# Replacements at the interface of a nanobody and an archease

The nanobody studied here covers a patch of β-strands, and a loop leading into one of them, on the archease of a Nitrososphaerales archaeon. This surface mixes aromatic side chains with charged and polar ones. All structures and binding effects described below are computed, and none has been measured.

Target sequence: MSQVRYRMLEHMTDAYIEAYGRDLNEAYSNAAYALTDTVVDIEKVYTEFSKVIEVQGYDLLNLLYNWLEAVLLEMQVEQNVYRAFSTTVSKDDEQWVLRAECFGEKFLAEKHHPKVEVKAVTYHLMEVFQEGNRFVLRFLLDL

Starting nanobody: DVQLVESGGGLVQPGGSLRLSCAASESIAGIKGLAWYRQGPGEQRELVAVIAKSGATYYADSVKGRFTISRDNAKNMVYLLMSNLRPEDTAVYYCNRGENSPWGQGTQVTVSS

Predicted structure:
């Protein structure tokens, strides 16, 4: 299988990421995967429990920002790391809603091997667009 | 400790179907993230599917649309229905509830003509 969830783009000081999906659900799941894999070795994270996260946004960029910030806070504040994300992105009247069942476990440094510290999700260089028959999400993580 | 025992593996032709079963020694009604993993020859164990207590599911991209995870809390069973099997699905399949739970012996699935 040659499907790619995300790739890193060149940037001098921060993590600049491009995540993909055949629909918005897959793209937003892969964005959270990429954020998590920037912070820890996501392939070492197992699915001991799940948690529901729901966020809203007035457009797709705001939704992406709020989603990634929620995932980041899970790692920073709750010390939860997630291996898998079952997301549903929908539009409800004038706003976008993302609901995710996130599968993961408590962070353990000796298991999950922290990589880089991410300070914040930013709007800088953030893009959401469709390229052929896939969605593309670009975002920059302040290190 | 909840013990999980895998069964239902076997030899199957490409395009065929199998249903794997995972029998639990205790109630699974409260278990939040029951999962199937697989490990092919010389490979790391990889996540295949997860089912939450709520019924929400996750599938790896390589199996999405072909595999279905389900749970039967009354029977203390987790299932993986595998259809349209490919040679690359050849692996030992394991069910698990998380790192704190011991791995079982698994069940071998071999897809070969």
């Amino acid at each position: 299988m040659s499907q790619v969830r995300y790739r890193m783009l060149e940037h001098m000081t921060d993590a600049y990421i491009e995540a993909y999906g055949r629909d918005l659900n897959e793209a937003y799941s892969n964005a959270a995967y990429a954020l998590t894999d920037t912070v820890v070795d996501i392939e070492k994270v197992y699915t001991e429990f799940s948690k529901v996260i729901e966020v809203q946004g007035y457009d797709l960029l705001n939704l992406l920002y709020n989603w990634l910030e929620a995932v980041l806070l899970e790692m920073q504040v709750e010390q939860n790391v997630y291996r898998a994300f079952s997301t549903t992105v929908s539009k409800d009247d004038e706003q976008w809603v993302l609901r995710a069942e996130c599968f993961g476990e408590k962070f353990l440094a000796e298991k999950h091997h922290p990589k880089v510290e991410v300070k914040a999700v930013t709007y800088h260089l953030m893009e959401v667009f469709q390229e052929g028959n896939r969605f593309v999400l670009r975002f920059l993580l302040d290190l | 400790d909840v013990q999980l025992v895998e069964s239902g593996g076997g030899l199957v032709q490409p395009g065929g179907s199998l249903r794997l079963s995972c029998a639990a020694s205790e109630s699974i009604a409260g278990i939040k993230g029951l999962a199937w993993y697989r490990q092919g020859p010389g490979e790391q164990r990889e996540l295949v599917a997860v089912i939450a207590k709520s019924g929400a599911t996750y599938y790896a991209d390589s199996v999405k649309g072909r595999f279905t995870i389900s749970r039967d809390n009354a029977k203390n069973m987790v299932y993986l229905l595998m259809s349209n099997l490919r040679p690359e699905d050849t692996a030992v399949y394991y069910c698990n509830r998380g790192e704190n739970s011991p791995w079982g012996q698994g069940t071998q699935v071999t897809v070969s003509s």

Numbering is sequential along each chain and follows no antibody scheme. The nanobody initially rests CDR2 against target A84, E101 and F103, CDR1 against target F49, and its framework against target Y46, T47 and R83. Each mutant carries replacements in the binder and is compared with the baseline, the best design up to that point.

## 1. R97Q

R97, in CDR3, only grazes target T47 and E48. With glutamine here, predicted affinity is essentially unchanged, and the baseline stays. The binder repositions: Q97 brushes target Y46 and T47, binder K32 reaches target E48, and binder W103 leaves target Y46. These gains and losses may cancel.

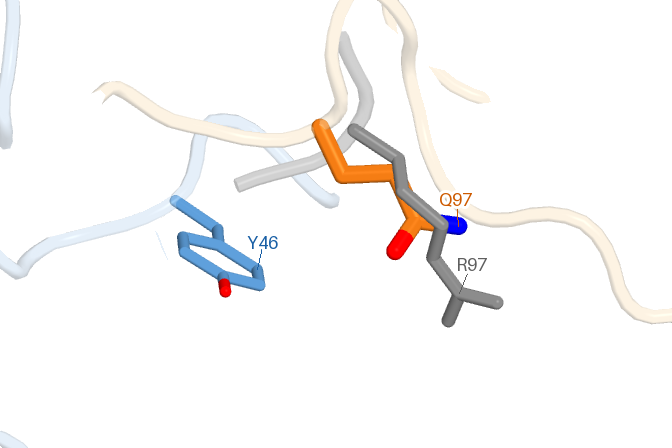
R97Q near target Y46, with the old side chain in gray, the new one in orange and target residues in blue. These views use one predicted model apiece and draw its polar contacts as dashes; the text follows the consensus of the predictions, so the two can differ.

## 2. V50L

V50, in CDR2, lies against target T47 and F103. Leucine is expected to reduce affinity and is not kept. No reliable binding arrangement emerges, so any explanation is tentative, but the longer side chain may not fit where the compact valine does.

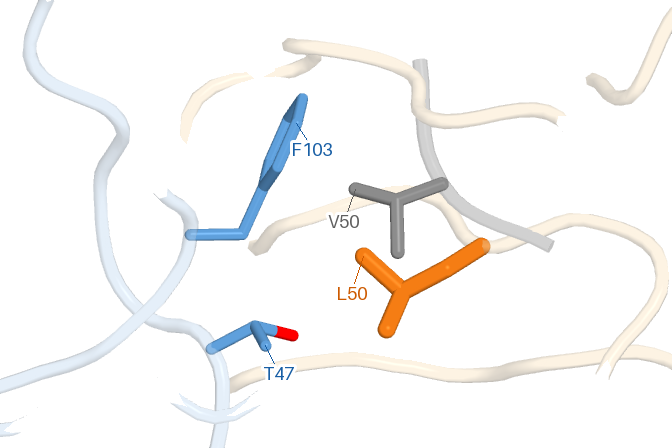
V50L with target T47 and F103.

## 3. G98L

The CDR3 residue G98 makes faint contact with target E48. Predicted affinity is much lower with leucine, and the mutant is discarded. The complex cannot be modelled with confidence. Glycine may be needed for its small size, or for backbone angles that other residues adopt poorly.

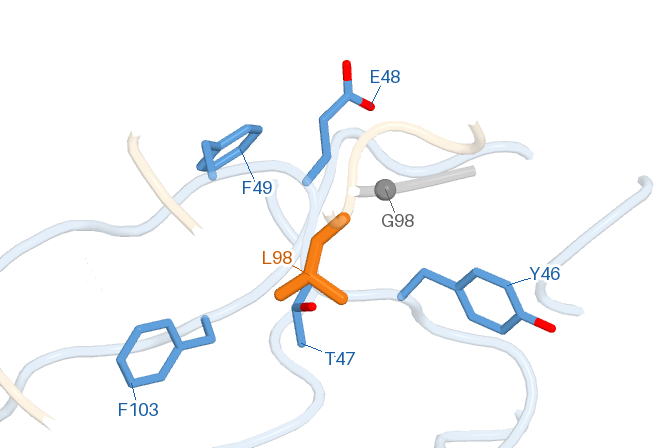
G98L beside target Y46, T47, E48, F49 and F103.

## 4. G33D

In CDR1, G33 scarcely reaches target T47 and E48. Aspartate is expected to enhance affinity, and G33D becomes the baseline.

D33 lies against target E48 and F49 and forms a main-chain hydrogen bond with the backbone of E48. Framework Y37 also meets target Y46 and bonds to the backbone of target T47. Since the aspartate sits beside another acid, the benefit probably comes from filled space and backbone pairing rather than charge.

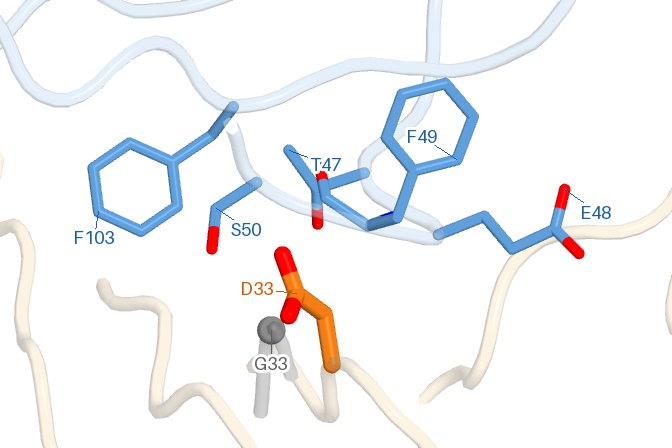
G33D among target T47, E48, F49, S50 and F103.

## 5. N100R

N100, in CDR3, lightly touches target L108 and K111. The arginine mutant has lower predicted affinity and is set aside. R100 finds no lasting partner on the target, and the loss of such marginal contacts does little to explain the decline.

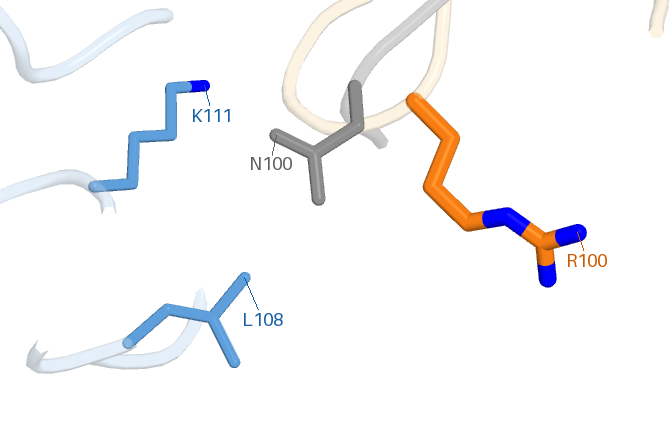
N100R with target L108 and K111.

## 6. D33L + N100T

D33 pairs with the backbone of target E48 and contacts E48 and F49, while N100 skims target L108 and K111. Together, the replacements are expected to reduce affinity, so G33D remains the baseline.

The binder settles differently, with L33 against target T47, F49, S50 and F103 and a backbone hydrogen bond joining T100 to target E48. Binder D61 gains a salt bridge to target R5. However, position 33 loses its backbone pairing, and binder K32 and A56 part from target F49 and E101, respectively. These losses may outweigh the gains, though neither replacement can be blamed alone.

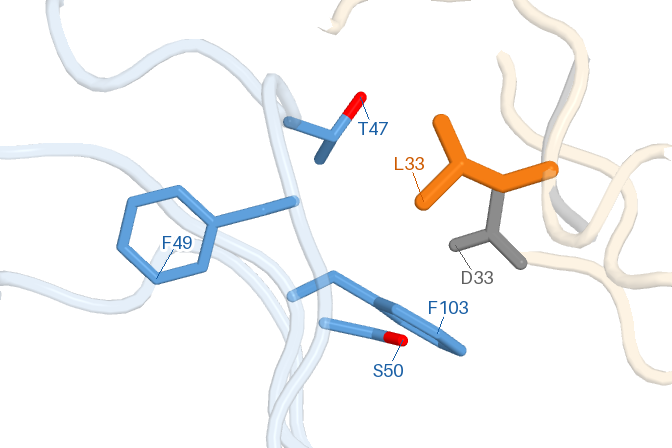
D33L with target T47, F49, S50 and F103.

## 7. D33F + N100R

The same positions change again, starting from D33 on target E48 and F49 and N100 near target L108 and K111. Predicted affinity is much higher, and both replacements enter the baseline.

In the resulting orientation, F33 spreads across target T47, E48, F49, S50 and F103, and R100 makes a backbone hydrogen bond to target E48. Binder K32 exchanges its contact with target F49 for a hydrogen bond to the backbone of S50, and binder Y37 bonds to target T47. A broad ring plausibly suits the two target phenylalanines. Arginine alone was unfavorable, but this pair does not separate the contributions.

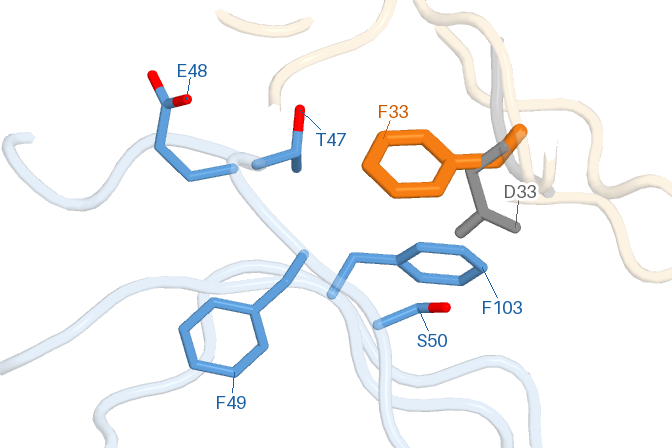
D33F with target T47, E48, F49, S50 and F103.

## 8. Y58W

Y58, in CDR2, now hydrogen-bonds to target R5 and R83 and rests on A84. Tryptophan is expected to enhance affinity and is carried forward. W58 gives up those hydrogen bonds and lies against target R83 and A84. Its larger ring probably compensates by covering more surface, and aromatic faces generally pair well with arginine.

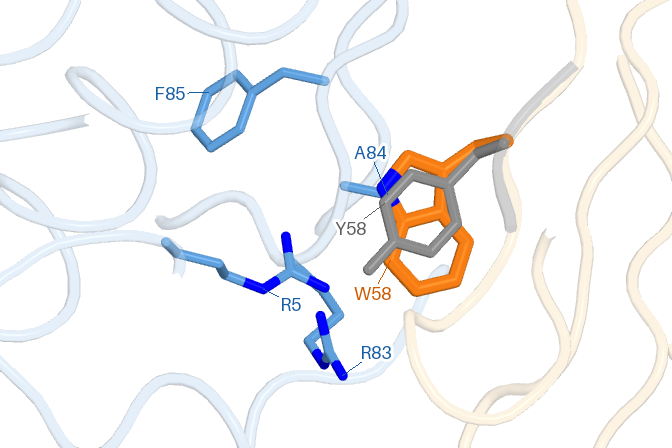
Y58W beside target R5, R83, A84 and F85.

## 9. A52I

The methyl group of A52, in CDR2, sits against target F103. Isoleucine gives far lower predicted affinity and is rejected. No dependable model of the complex results. As at position 50, the space next to target F103 may be too tight for a larger residue.

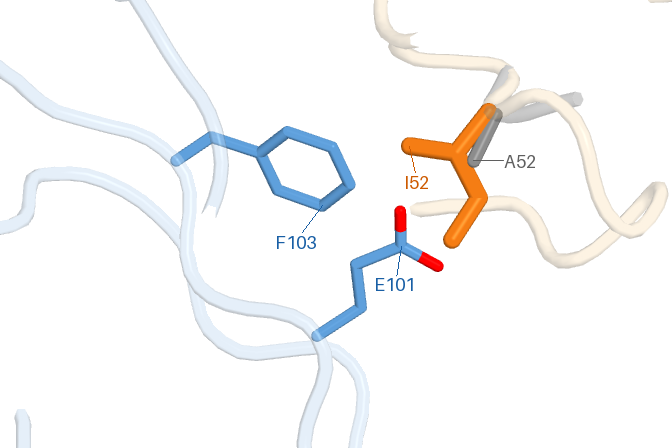
A52I with target E101 and F103.

## 10. G98W

In the current baseline, G98 grazes target T47 and E48. Tryptophan is expected to reduce affinity sharply, so glycine stays. The binder's placement again becomes uncertain. The results for leucine and tryptophan both suggest that this part of CDR3 cannot accommodate bulk, although small side chains remain untested.

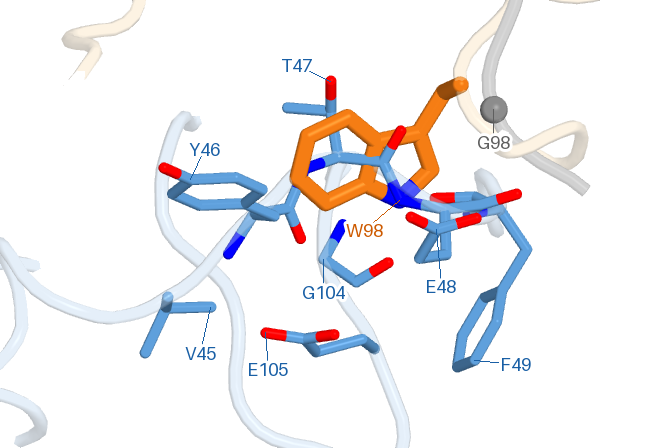
G98W near target V45, Y46, T47, E48, F49, G104 and E105.

## 11. F33H

F33 covers target T47, E48, F49, S50 and F103. With histidine, predicted affinity is lower, and the baseline is retained. H33 keeps T47, F49 and F103 and bonds to the backbone of T47, but it no longer lies against E48 or S50. Binder K32 also loses its bond to target S50. The smaller, more polar ring appears to fill the site less well.

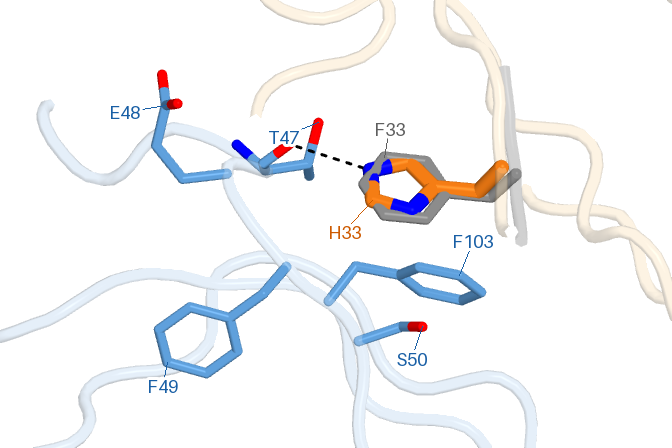
F33H with target T47, E48, F49, S50 and F103.

## 12. R100D

R100 is linked to target E48 by a backbone hydrogen bond. Reversing its charge leaves predicted affinity about the same, and arginine remains in the baseline. D100 preserves the bond despite placing a negative charge near E48. In this orientation, the main chain seems to matter more than the side chain.

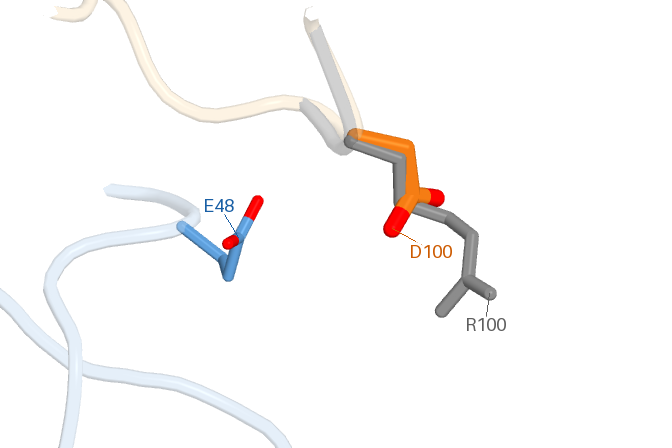
R100D beside target E48.

## 13. W58L

W58 lies on target R83 and A84. Leucine is expected to reduce affinity greatly and is not adopted. L58 contacts target A84, F85, S86 and F103 but leaves R83. The hydrogen bonds from binder S54 to target E101 and from binder T57 to target S86 disappear, as does the contact of binder F33 with target E48. A large aromatic residue may therefore help seat the whole of CDR2.

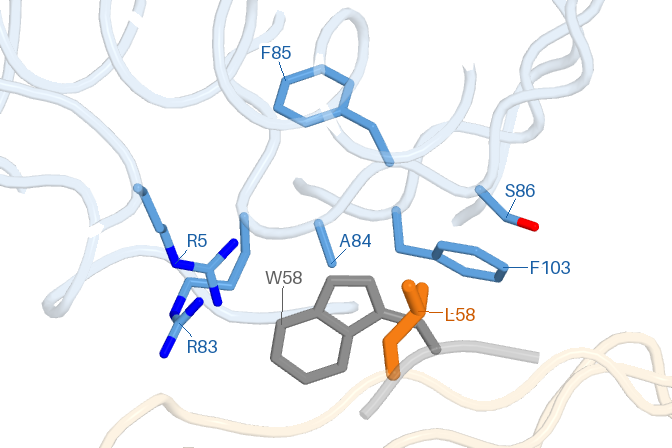
W58L with target R5, R83, A84, F85, S86 and F103.

## 14. S54H + E99Q

S54, in CDR2, hydrogen-bonds to target E101, while E99, in CDR3, bonds through its backbone to target E48. Predicted affinity is lower for the double mutant, and neither replacement is kept. Q99 preserves the backbone bonds, whereas H54 has no persistent target contact. The lost serine bond is the likelier cause, but the replacements were not tried separately.

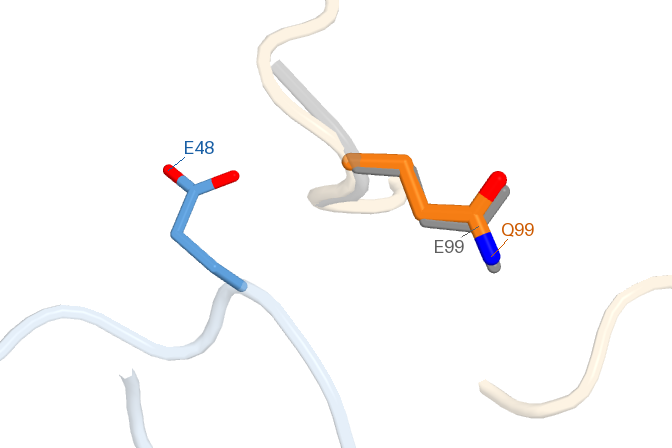
E99Q beside target E48.

## 15. F33L

F33 spans target T47 through S50 and reaches F103. Leucine gives much lower predicted affinity, so phenylalanine stays. L33 retains only target F49 and F103, and binder K32 loses its bond to target S50. A new hydrogen bond between binder Q44 and target K44 does not compensate. Hydrophobicity alone appears insufficient here, and the ring's breadth and flatness probably count.

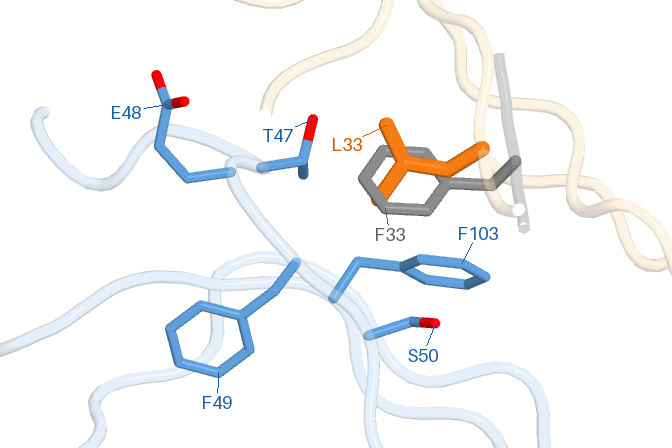
F33L with target T47, E48, F49, S50 and F103.

## 16. T57N

T57, in CDR2, makes a backbone hydrogen bond to target S86. Asparagine is expected to have little effect on affinity, and the baseline stands. N57 keeps the bond, although binder F33 loses contact with target E48. The tolerance is consistent with an interaction that depends on the main chain.

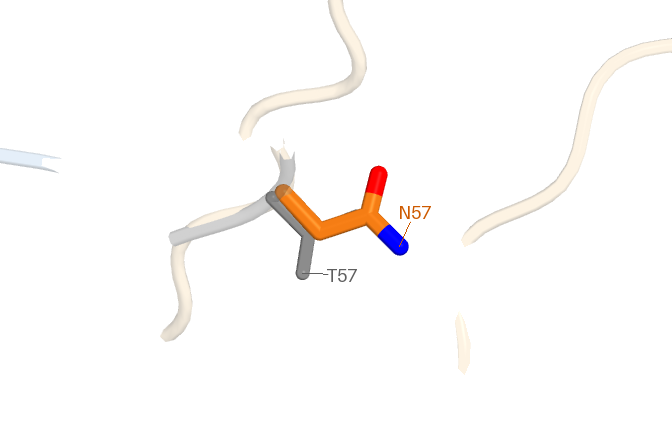
T57N, with no target residue close enough to be drawn.

## The final design and what the target favors

The best design is mutant 8, which carries G33F + Y58W + N100R relative to the start. Its predicted affinity is far higher than that of the starting nanobody, and its interface is modelled with confidence.

Final nanobody: DVQLVESGGGLVQPGGSLRLSCAASESIAGIKFLAWYRQGPGEQRELVAVIAKSGATWYADSVKGRFTISRDNAKNMVYLLMSNLRPEDTAVYYCNRGERSPWGQGTQVTVSS

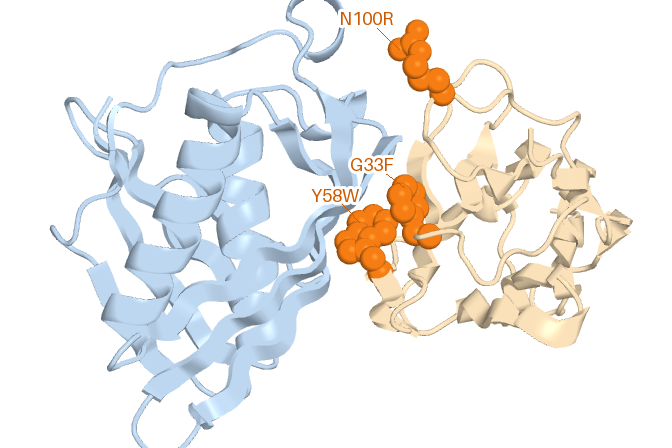
The final complex, with the target in pale blue, the binder in pale orange and side chains that differ from the start as orange spheres.

The predictions favor aromatic residues at two binder positions. Phenylalanine at 33 covers target T47 through S50 and F103, and is preferred to histidine or leucine. Tryptophan at 58 covers target R83 and A84, and is preferred to tyrosine and especially to leucine. Close to the target surface, the predictions favor keeping residues compact: valine at 50 and alanine at 52 against target F103, and glycine at 98 beside target E48.

Backbone hydrogen bonds link binder positions 99 and 100 to target E48, and position 57 to target S86. The side chains at 57 and 100 appear tolerant of the polar replacements tried in the final orientation. Serine at 54, bonded to target E101, seems worth retaining on less direct evidence. The framework adds Y37 and W103 on target Y46, and salt bridges from D61 to target R5 and from K64 to target E26, though none of these binder residues was varied. Above all, the predictions argue against adding bulk at 50, 52 or 98, or exchanging the rings at 33 and 58 for leucine.